Scientist: The target is the bacterial cell division protein ZapA, from Bacillota, and the binder is a nanobody.

The target sequence is: MPNILMMPGSQRRKTPRPWVVEILLTRKDEKQGENRVTVQIMGDEYTIVGSATDDYINDLIKNVEERIRAVSTAHGDAKLSKTQLAVLVALQVTDELQQLRMEHEKMVKLLQEAK

The starting nanobody is: EVQLVESGGGVVQPGGSLRLSCAASGFTFSSHTMYWYRQAAGIERELIASISGSGETYYVDSVKGRFTISRDNSENTMYLQMNSLRAEDTGLYYCTAKGFDFEGGSRPEKKDYWGQGTLVTVSS

Predicted structure:
């Protein structure tokens, strides 16, 4: 299958029109699609790179930020450091993962018993 | 004193609907992931659905598309909307709160709570 040209959404970097011929250019070589998303977490900026879509990465960051806000709100006037908030969120996420893994294992066992 | 109080159980015909509630008090609701478990007679308690403090949801395959979990952090209440009920949905439904918290110190503390359960019976 021939490699197709990436369509208009690929012009992420706009240049002033009088000085550049951006419309006439076609992608010369297809490079491995590597996405870059710049996000903020607790006021700090991060650039995340990889094959995941913008939507997926932004959903992850939204989830993390919402968890941080929930934990911070739950502690009221107690001021937690960024490290403390991150650890608590990490523990919560890890606990949820462990619970889902246990429930998955129970379901697999039930399917095996239905010989 | 921590309390999780389930309500909304009852008897319903197949294809019917019920809405369960879990009212929470005595702990910081918004920092906990909430779970619904179901236990039918003679069977181990099984996870049905969960919702994180941030609203992220998970469902087991047997209830996807029929059940909807939600929460209202301002009312300290979690809900389970159950539609298209089947006989195999019969059981005792428990709410559970699981989470970690920094209470009065520098160490996280694991805090898990279980409710008493509300009975759901699906029969013709």
């Amino acid at each position: 299958m021939p490699n197709i040209l990436m369509m208009p959404g690929s012009q992420r970097r706009k240049t002033p029109r009088p000085w550049v011929v951006e419309i006439l250019l076609t992608r010369k070589d297809e490079k491995q699609g590597e996405n870059r998303v710049t996000v903020q977490i607790m006021g700090d900026e991060y650039t995340i790179v990889g094959s995941a879509t913008d939507d997926y990465i932004n959903d992850l960051i939204k989830n993390v930020e919402e968890r941080i806000r929930a934990v911070s709100t739950a502690h009221g006037d107690a001021k937690l450091s960024k490290t403390q908030l991150a650890v608590l969120v990490a523990l919560q996420v890890t606990d949820e993962l462990q619970q889902l893994r246990m429930e998955h294992e129970k379901m697999v066992k039930l399917l095996q018993e239905a010989k | 004193e921590v309390q999780l109080v389930e309500s909304g159980g009852g008897v319903v015909q197949p294809g019917g609907s019920l809405r369960l509630s879990c009212a929470a008090s005595g702990f910081t609701f918004s920092s906990h992931t909430m779970y619904w478990y179901r236990q039918a007679a003679g069977i181990e308690r099984e996870l049905i659905a969960s919702i994180s403090g941030s609203g992220e949801t998970y469902y087991v395959d047997s209830v996807k598309g029929r059940f909807t979990i939600s929460r209202d952090n301002s009312e300290n209440t979690m809900y389970l909307q159950m539609n298209s009920l089947r006989a195999e949905d019969t059981g005792l439904y428990y709410c559970t709160a699981k989470g970690f918290d920094f209470e009065g110190g520098s160490r996280p503390e694991k805090k898990d709570y279980w409710g008493q359960g509300t009975l759901v019976t699906v029969s013709s």

How does it sit on the target?

Colleague: It has no reliable placement, so there are no contacts to describe. All structures and binding effects here are predicted by computation, not measured in a laboratory. Residues are numbered sequentially along each chain, without an antibody numbering scheme.

Scientist: Call the best design so far the reference. The first step is K98D, in the binder's third binding loop, CDR3, where the lysine has no assignable partner. Is it true that this variant is predicted to bind more poorly?

Colleague: Yes, it is, so the start remains the reference. The replacement reverses a charge, but the nanobody still has no dependable position, and contacts cannot explain the loss.

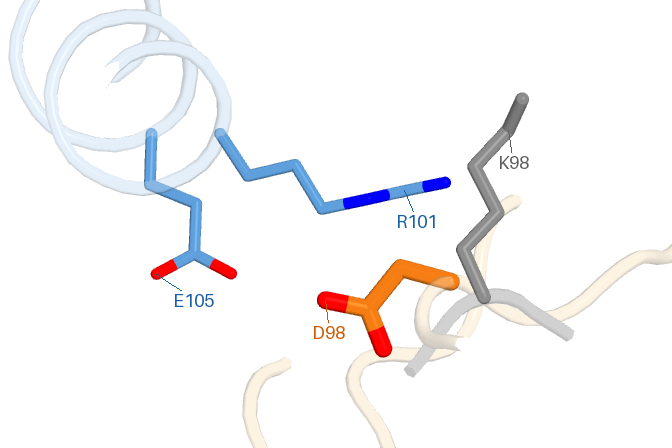
K98D, with the old side chain in gray, the new one in orange, and the target's R101 and E105 in blue. Here and below, any dashes link polar atoms that lie close in one sampled model; a bond that most other predictions lack is treated as absent in the text.

Scientist: If K98I were the only difference, making that same unplaced lysine hydrophobic, would predicted binding remain the same?

Colleague: No, it would be expected to decrease, and K98 stays. The placement is again uncertain. Both replacements remove a positive charge, which may be what matters.

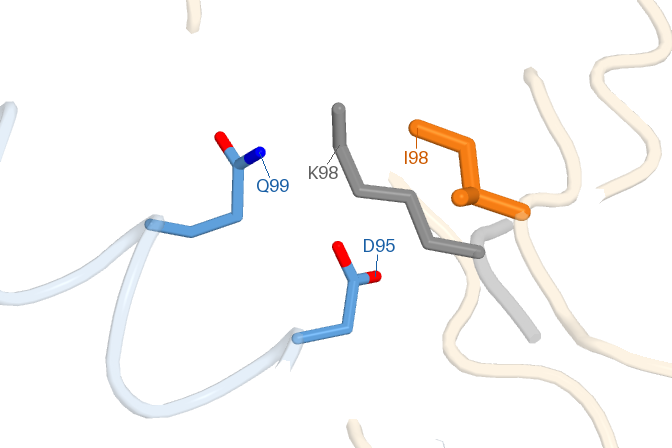
K98I, shown with the target's D95 and Q99.

Scientist: D101R reverses a charge further along CDR3, at an aspartate whose partners are also unknown. Does this variant bind less or more avidly in the model?

Colleague: More avidly, by prediction, and it becomes the reference. The nanobody now has a defined pose, in which its R101 hydrogen-bonds to the backbone of target A74 and rests against H75. Arginine's reach and hydrogen-bond donors probably help anchor the loop to this helix.

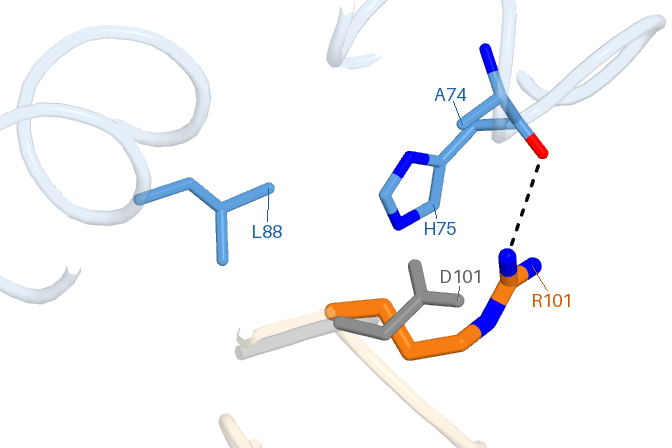
D101R, shown with the target's A74, H75 and L88.

Scientist: Next door, binder F102 lies against target Q84 and L88, and its backbone hydrogen-bonds to H75. Does F102H reduce the predicted affinity?

Colleague: Yes, sharply, so F102 is kept. The variant loses its defined pose. Histidine is smaller and more polar, and likely a poor substitute for a phenyl ring against leucine.

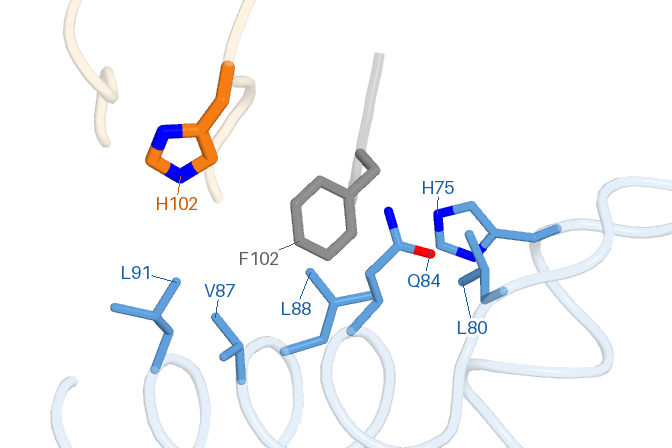
F102H, shown with target residues including H75, Q84 and L88.

Scientist: In CDR1, Y35 leans on target Q99. Would I be correct to expect poorer binding from Y35F?

Colleague: Yes, predicted binding is weaker, and the reference stands. No trustworthy placement emerges. Since only the hydroxyl is removed, that group seems useful, although the tyrosine's packing contact does not show why.

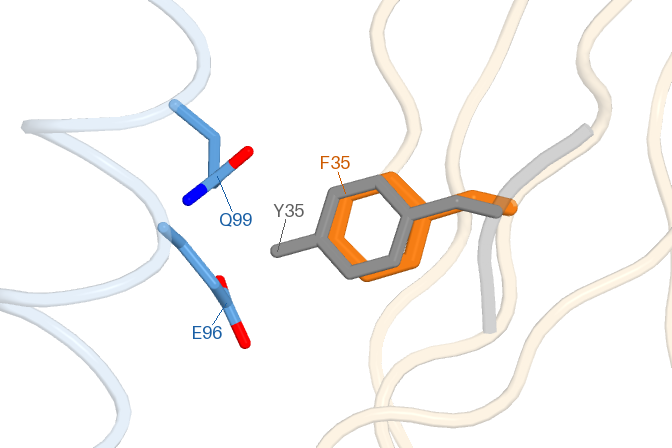
Y35F, shown with the target's E96 and Q99.

Scientist: S106, in CDR3, only grazes target Q84. With S106N as the sole change, would computed binding stay the same?

Colleague: Yes, about the same, so the replacement is not carried forward. The asparagine does form a hydrogen bond to Q84. Perhaps that bond merely replaces ones both amides could make with water.

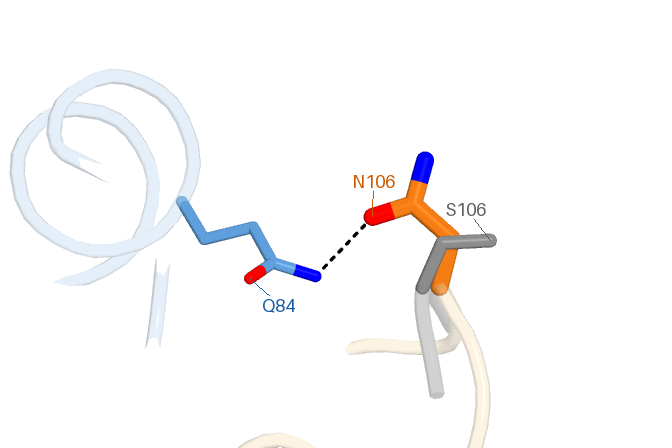
S106N, shown with the target's Q84.

Scientist: S54, in CDR2, sits against target E66. Is the S54K variant expected to bind less or more avidly than the reference?

Colleague: Much less avidly, in the prediction, and serine stays. The nanobody can no longer be placed with confidence. Lysine beside glutamate sounds attractive, but the site may lack room for a long side chain, and the target's nearby R67 could repel it.

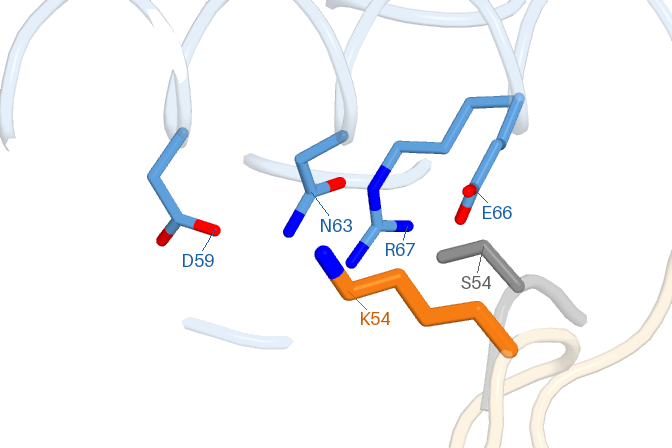
S54K, shown with the target's D59, N63, E66 and R67.

Scientist: In the current reference, binder K98 lies along target Q99 and hydrogen-bonds to it. Does K98L lower the modelled affinity?

Colleague: Yes, by a large margin, so it is set aside. The pose becomes uncertain. Leucine offers neither a charge nor a side-chain hydrogen bond, and together with the aspartate and isoleucine results, this suggests a need for a long, positive residue.

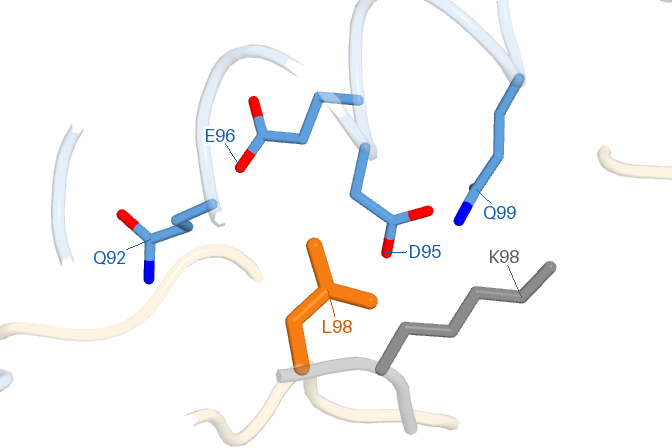
K98L, shown with the target's Q92, D95, E96 and Q99.

Scientist: Another CDR3 lysine, K110, forms a salt bridge with target D95. Is it true that K110N is predicted to bind more poorly?

Colleague: Yes, far more poorly, and K110 is retained. The variant has no settled position. Asparagine is shorter and neutral, so losing the salt bridge is the likely cause.

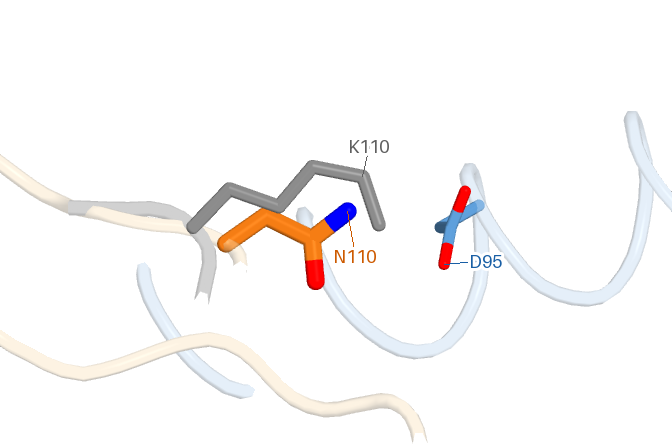
K110N, shown with the target's D95.

Scientist: Back to binder K98 and its hydrogen bond and packing with target Q99. If K98R were the only difference, would predicted binding be unchanged?

Colleague: No, it would be expected to increase, and K98R joins D101R in the reference. The arginine still rests on Q99, but trades the hydrogen bond for a salt bridge with target D95. It keeps the positive charge, and its broader, longer tip probably reaches the carboxylate more easily.

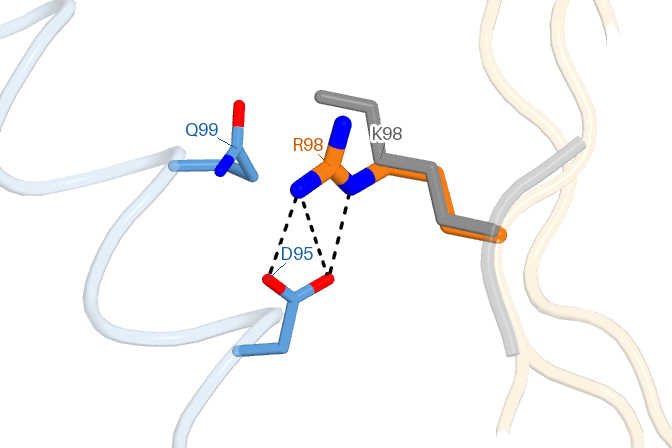
K98R, shown with the target's D95 and Q99.

Scientist: E56, in CDR2, hydrogen-bonds to target N63 and forms a salt bridge with R67, while lying near the like charge of target E96. Does E56W reduce the computed affinity?

Colleague: No, it raises the computed affinity, and the replacement enters the reference. The tryptophan lies across target D59, L60 and N63. Elsewhere, binder S31 gains contact with target A70, and binder S54 with target N63. Broad packing and relief from charge repulsion plausibly outweigh the lost polar bonds, though this step cannot separate those effects.

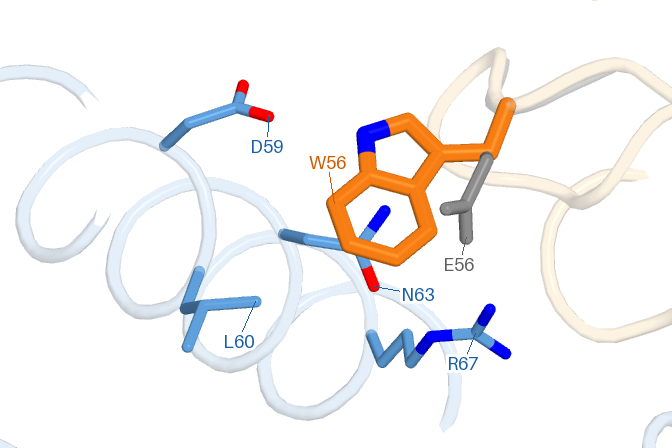
E56W, shown with the target's D59, L60, N63 and R67.

Scientist: Y35K puts a lysine where the CDR1 tyrosine meets target Q99. Should I expect poorer binding than the reference?

Colleague: Yes, the prediction is far poorer, so Y35 remains. No reliable pose is found, despite the acidic target residues nearby. Given that phenylalanine also falls short, the site seems to favor the ring and the hydroxyl together.

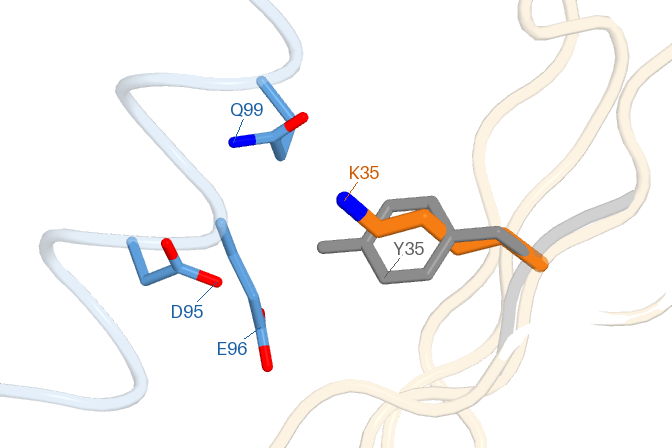
Y35K, shown with the target's D95, E96 and Q99.

Scientist: Also in CDR1, T33 touches target E96 and hydrogen-bonds to it. With T33I alone, would modelled binding hold steady?

Colleague: No, it would fall steeply in the model, and the reference is unchanged. The placement becomes doubtful. Isoleucine is branched like threonine but has no hydroxyl, so it probably leaves a larger, oily group against a carboxylate.

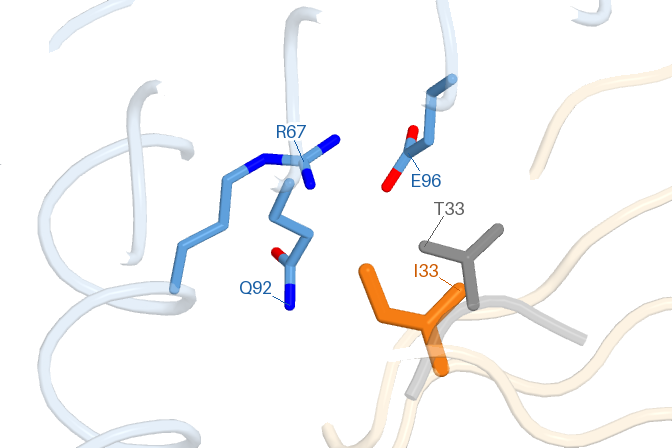
T33I, shown with the target's R67, Q92 and E96.

Scientist: Binder R101 bonds to the backbone of target A74 and rests on H75. Is R101E predicted to bind less or more avidly?

Colleague: Less avidly, by prediction, so arginine stays. Glutamate still touches H75, but the backbone bond is gone. Distant contacts go too: binder S31 with target A70, binder S54 with target N63, and binder W56 with target D59. Glutamate, like the original aspartate, cannot donate a hydrogen bond to a backbone carbonyl, and without that anchor the nanobody may shift.

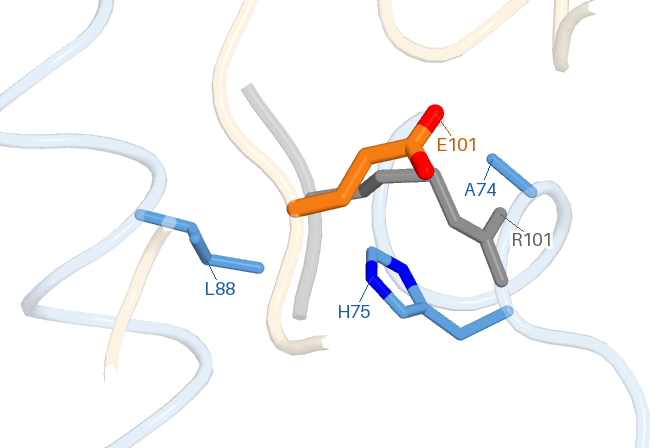
R101E, shown with the target's A74, H75 and L88.

Scientist: T33R gives the binder an arginine in place of the threonine that hydrogen-bonds to target E96. Does it reduce the predicted affinity?

Colleague: Yes, greatly, and T33 is kept. The variant has no clear position, even though its charge complements E96. With isoleucine also losing, I infer that this spot suits a small side chain with a hydroxyl.

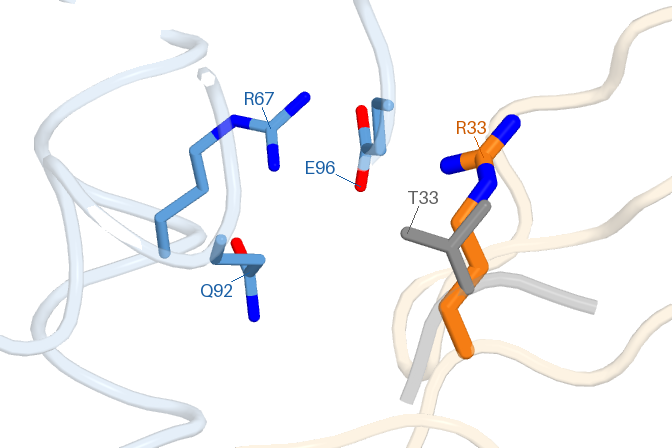
T33R, shown with the target's R67, Q92 and E96.

Scientist: Binder R98 pairs with target D95 and lies against Q99. Is it true that R98L binds more poorly in the model?

Colleague: Yes, predicted binding is much weaker, so R98 stays. Leucine again leaves the nanobody without a dependable pose. It cannot form the salt bridge, and every replacement tried here fits a preference for positive charge.

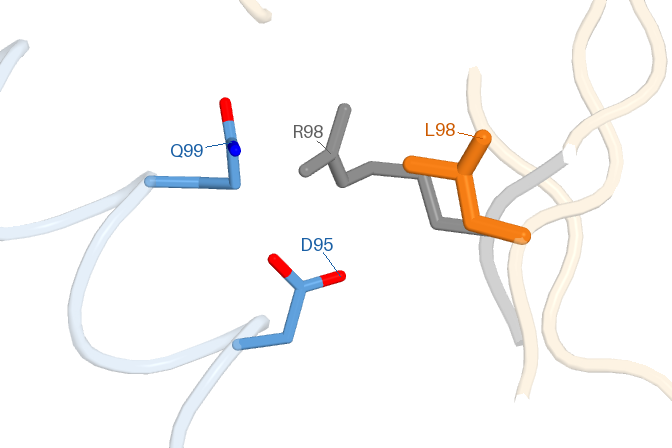
R98L, shown with the target's D95 and Q99.

Scientist: Which design comes out best overall?

Colleague: The one carrying E56W, K98R and D101R. It is predicted to bind far better than the start, although confidence in its interface is only moderate.

Its sequence is: EVQLVESGGGVVQPGGSLRLSCAASGFTFSSHTMYWYRQAAGIERELIASISGSGWTYYVDSVKGRFTISRDNSENTMYLQMNSLRAEDTGLYYCTARGFRFEGGSRPEKKDYWGQGTLVTVSS

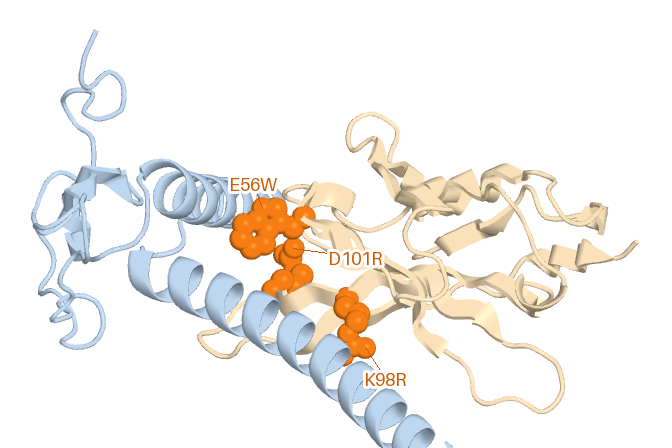
The whole final complex, with the target in pale blue, the binder in pale orange, and the side chains that differ from the start as orange spheres.

Scientist: What does this target want from a binder?

Colleague: On this mostly helical surface, the predictions favor long, positive side chains facing target D95, supplied by binder R98 and K110. They also favor arginine at binder position 101, where it reaches the backbone of target A74.

Aromatic rings provide much of the packing. Binder F102 covers target Q84 and L88, W56 covers target D59, L60 and N63, and Y35, preferably with its hydroxyl, meets target Q99. Binder F100 also lies on target L91, Q92 and D95, and Y58 on target L100, though neither is tested by a replacement. Small hydroxyl-bearing residues appear to suit the closer spots, with binder T33 at target E96 and binder S54 at target N63 and E66.

The predictions argue against hydrophobic or acidic residues at binder position 98, acids at 101, loss of the charge at 110, and histidine in place of F102. They also discourage adding a positive charge simply because a target acid is close, as binder positions 33, 35 and 54 show, or counting on an extra hydrogen bond at the rim, as at binder position 106. Charge seems to help where the side chain also fits the space.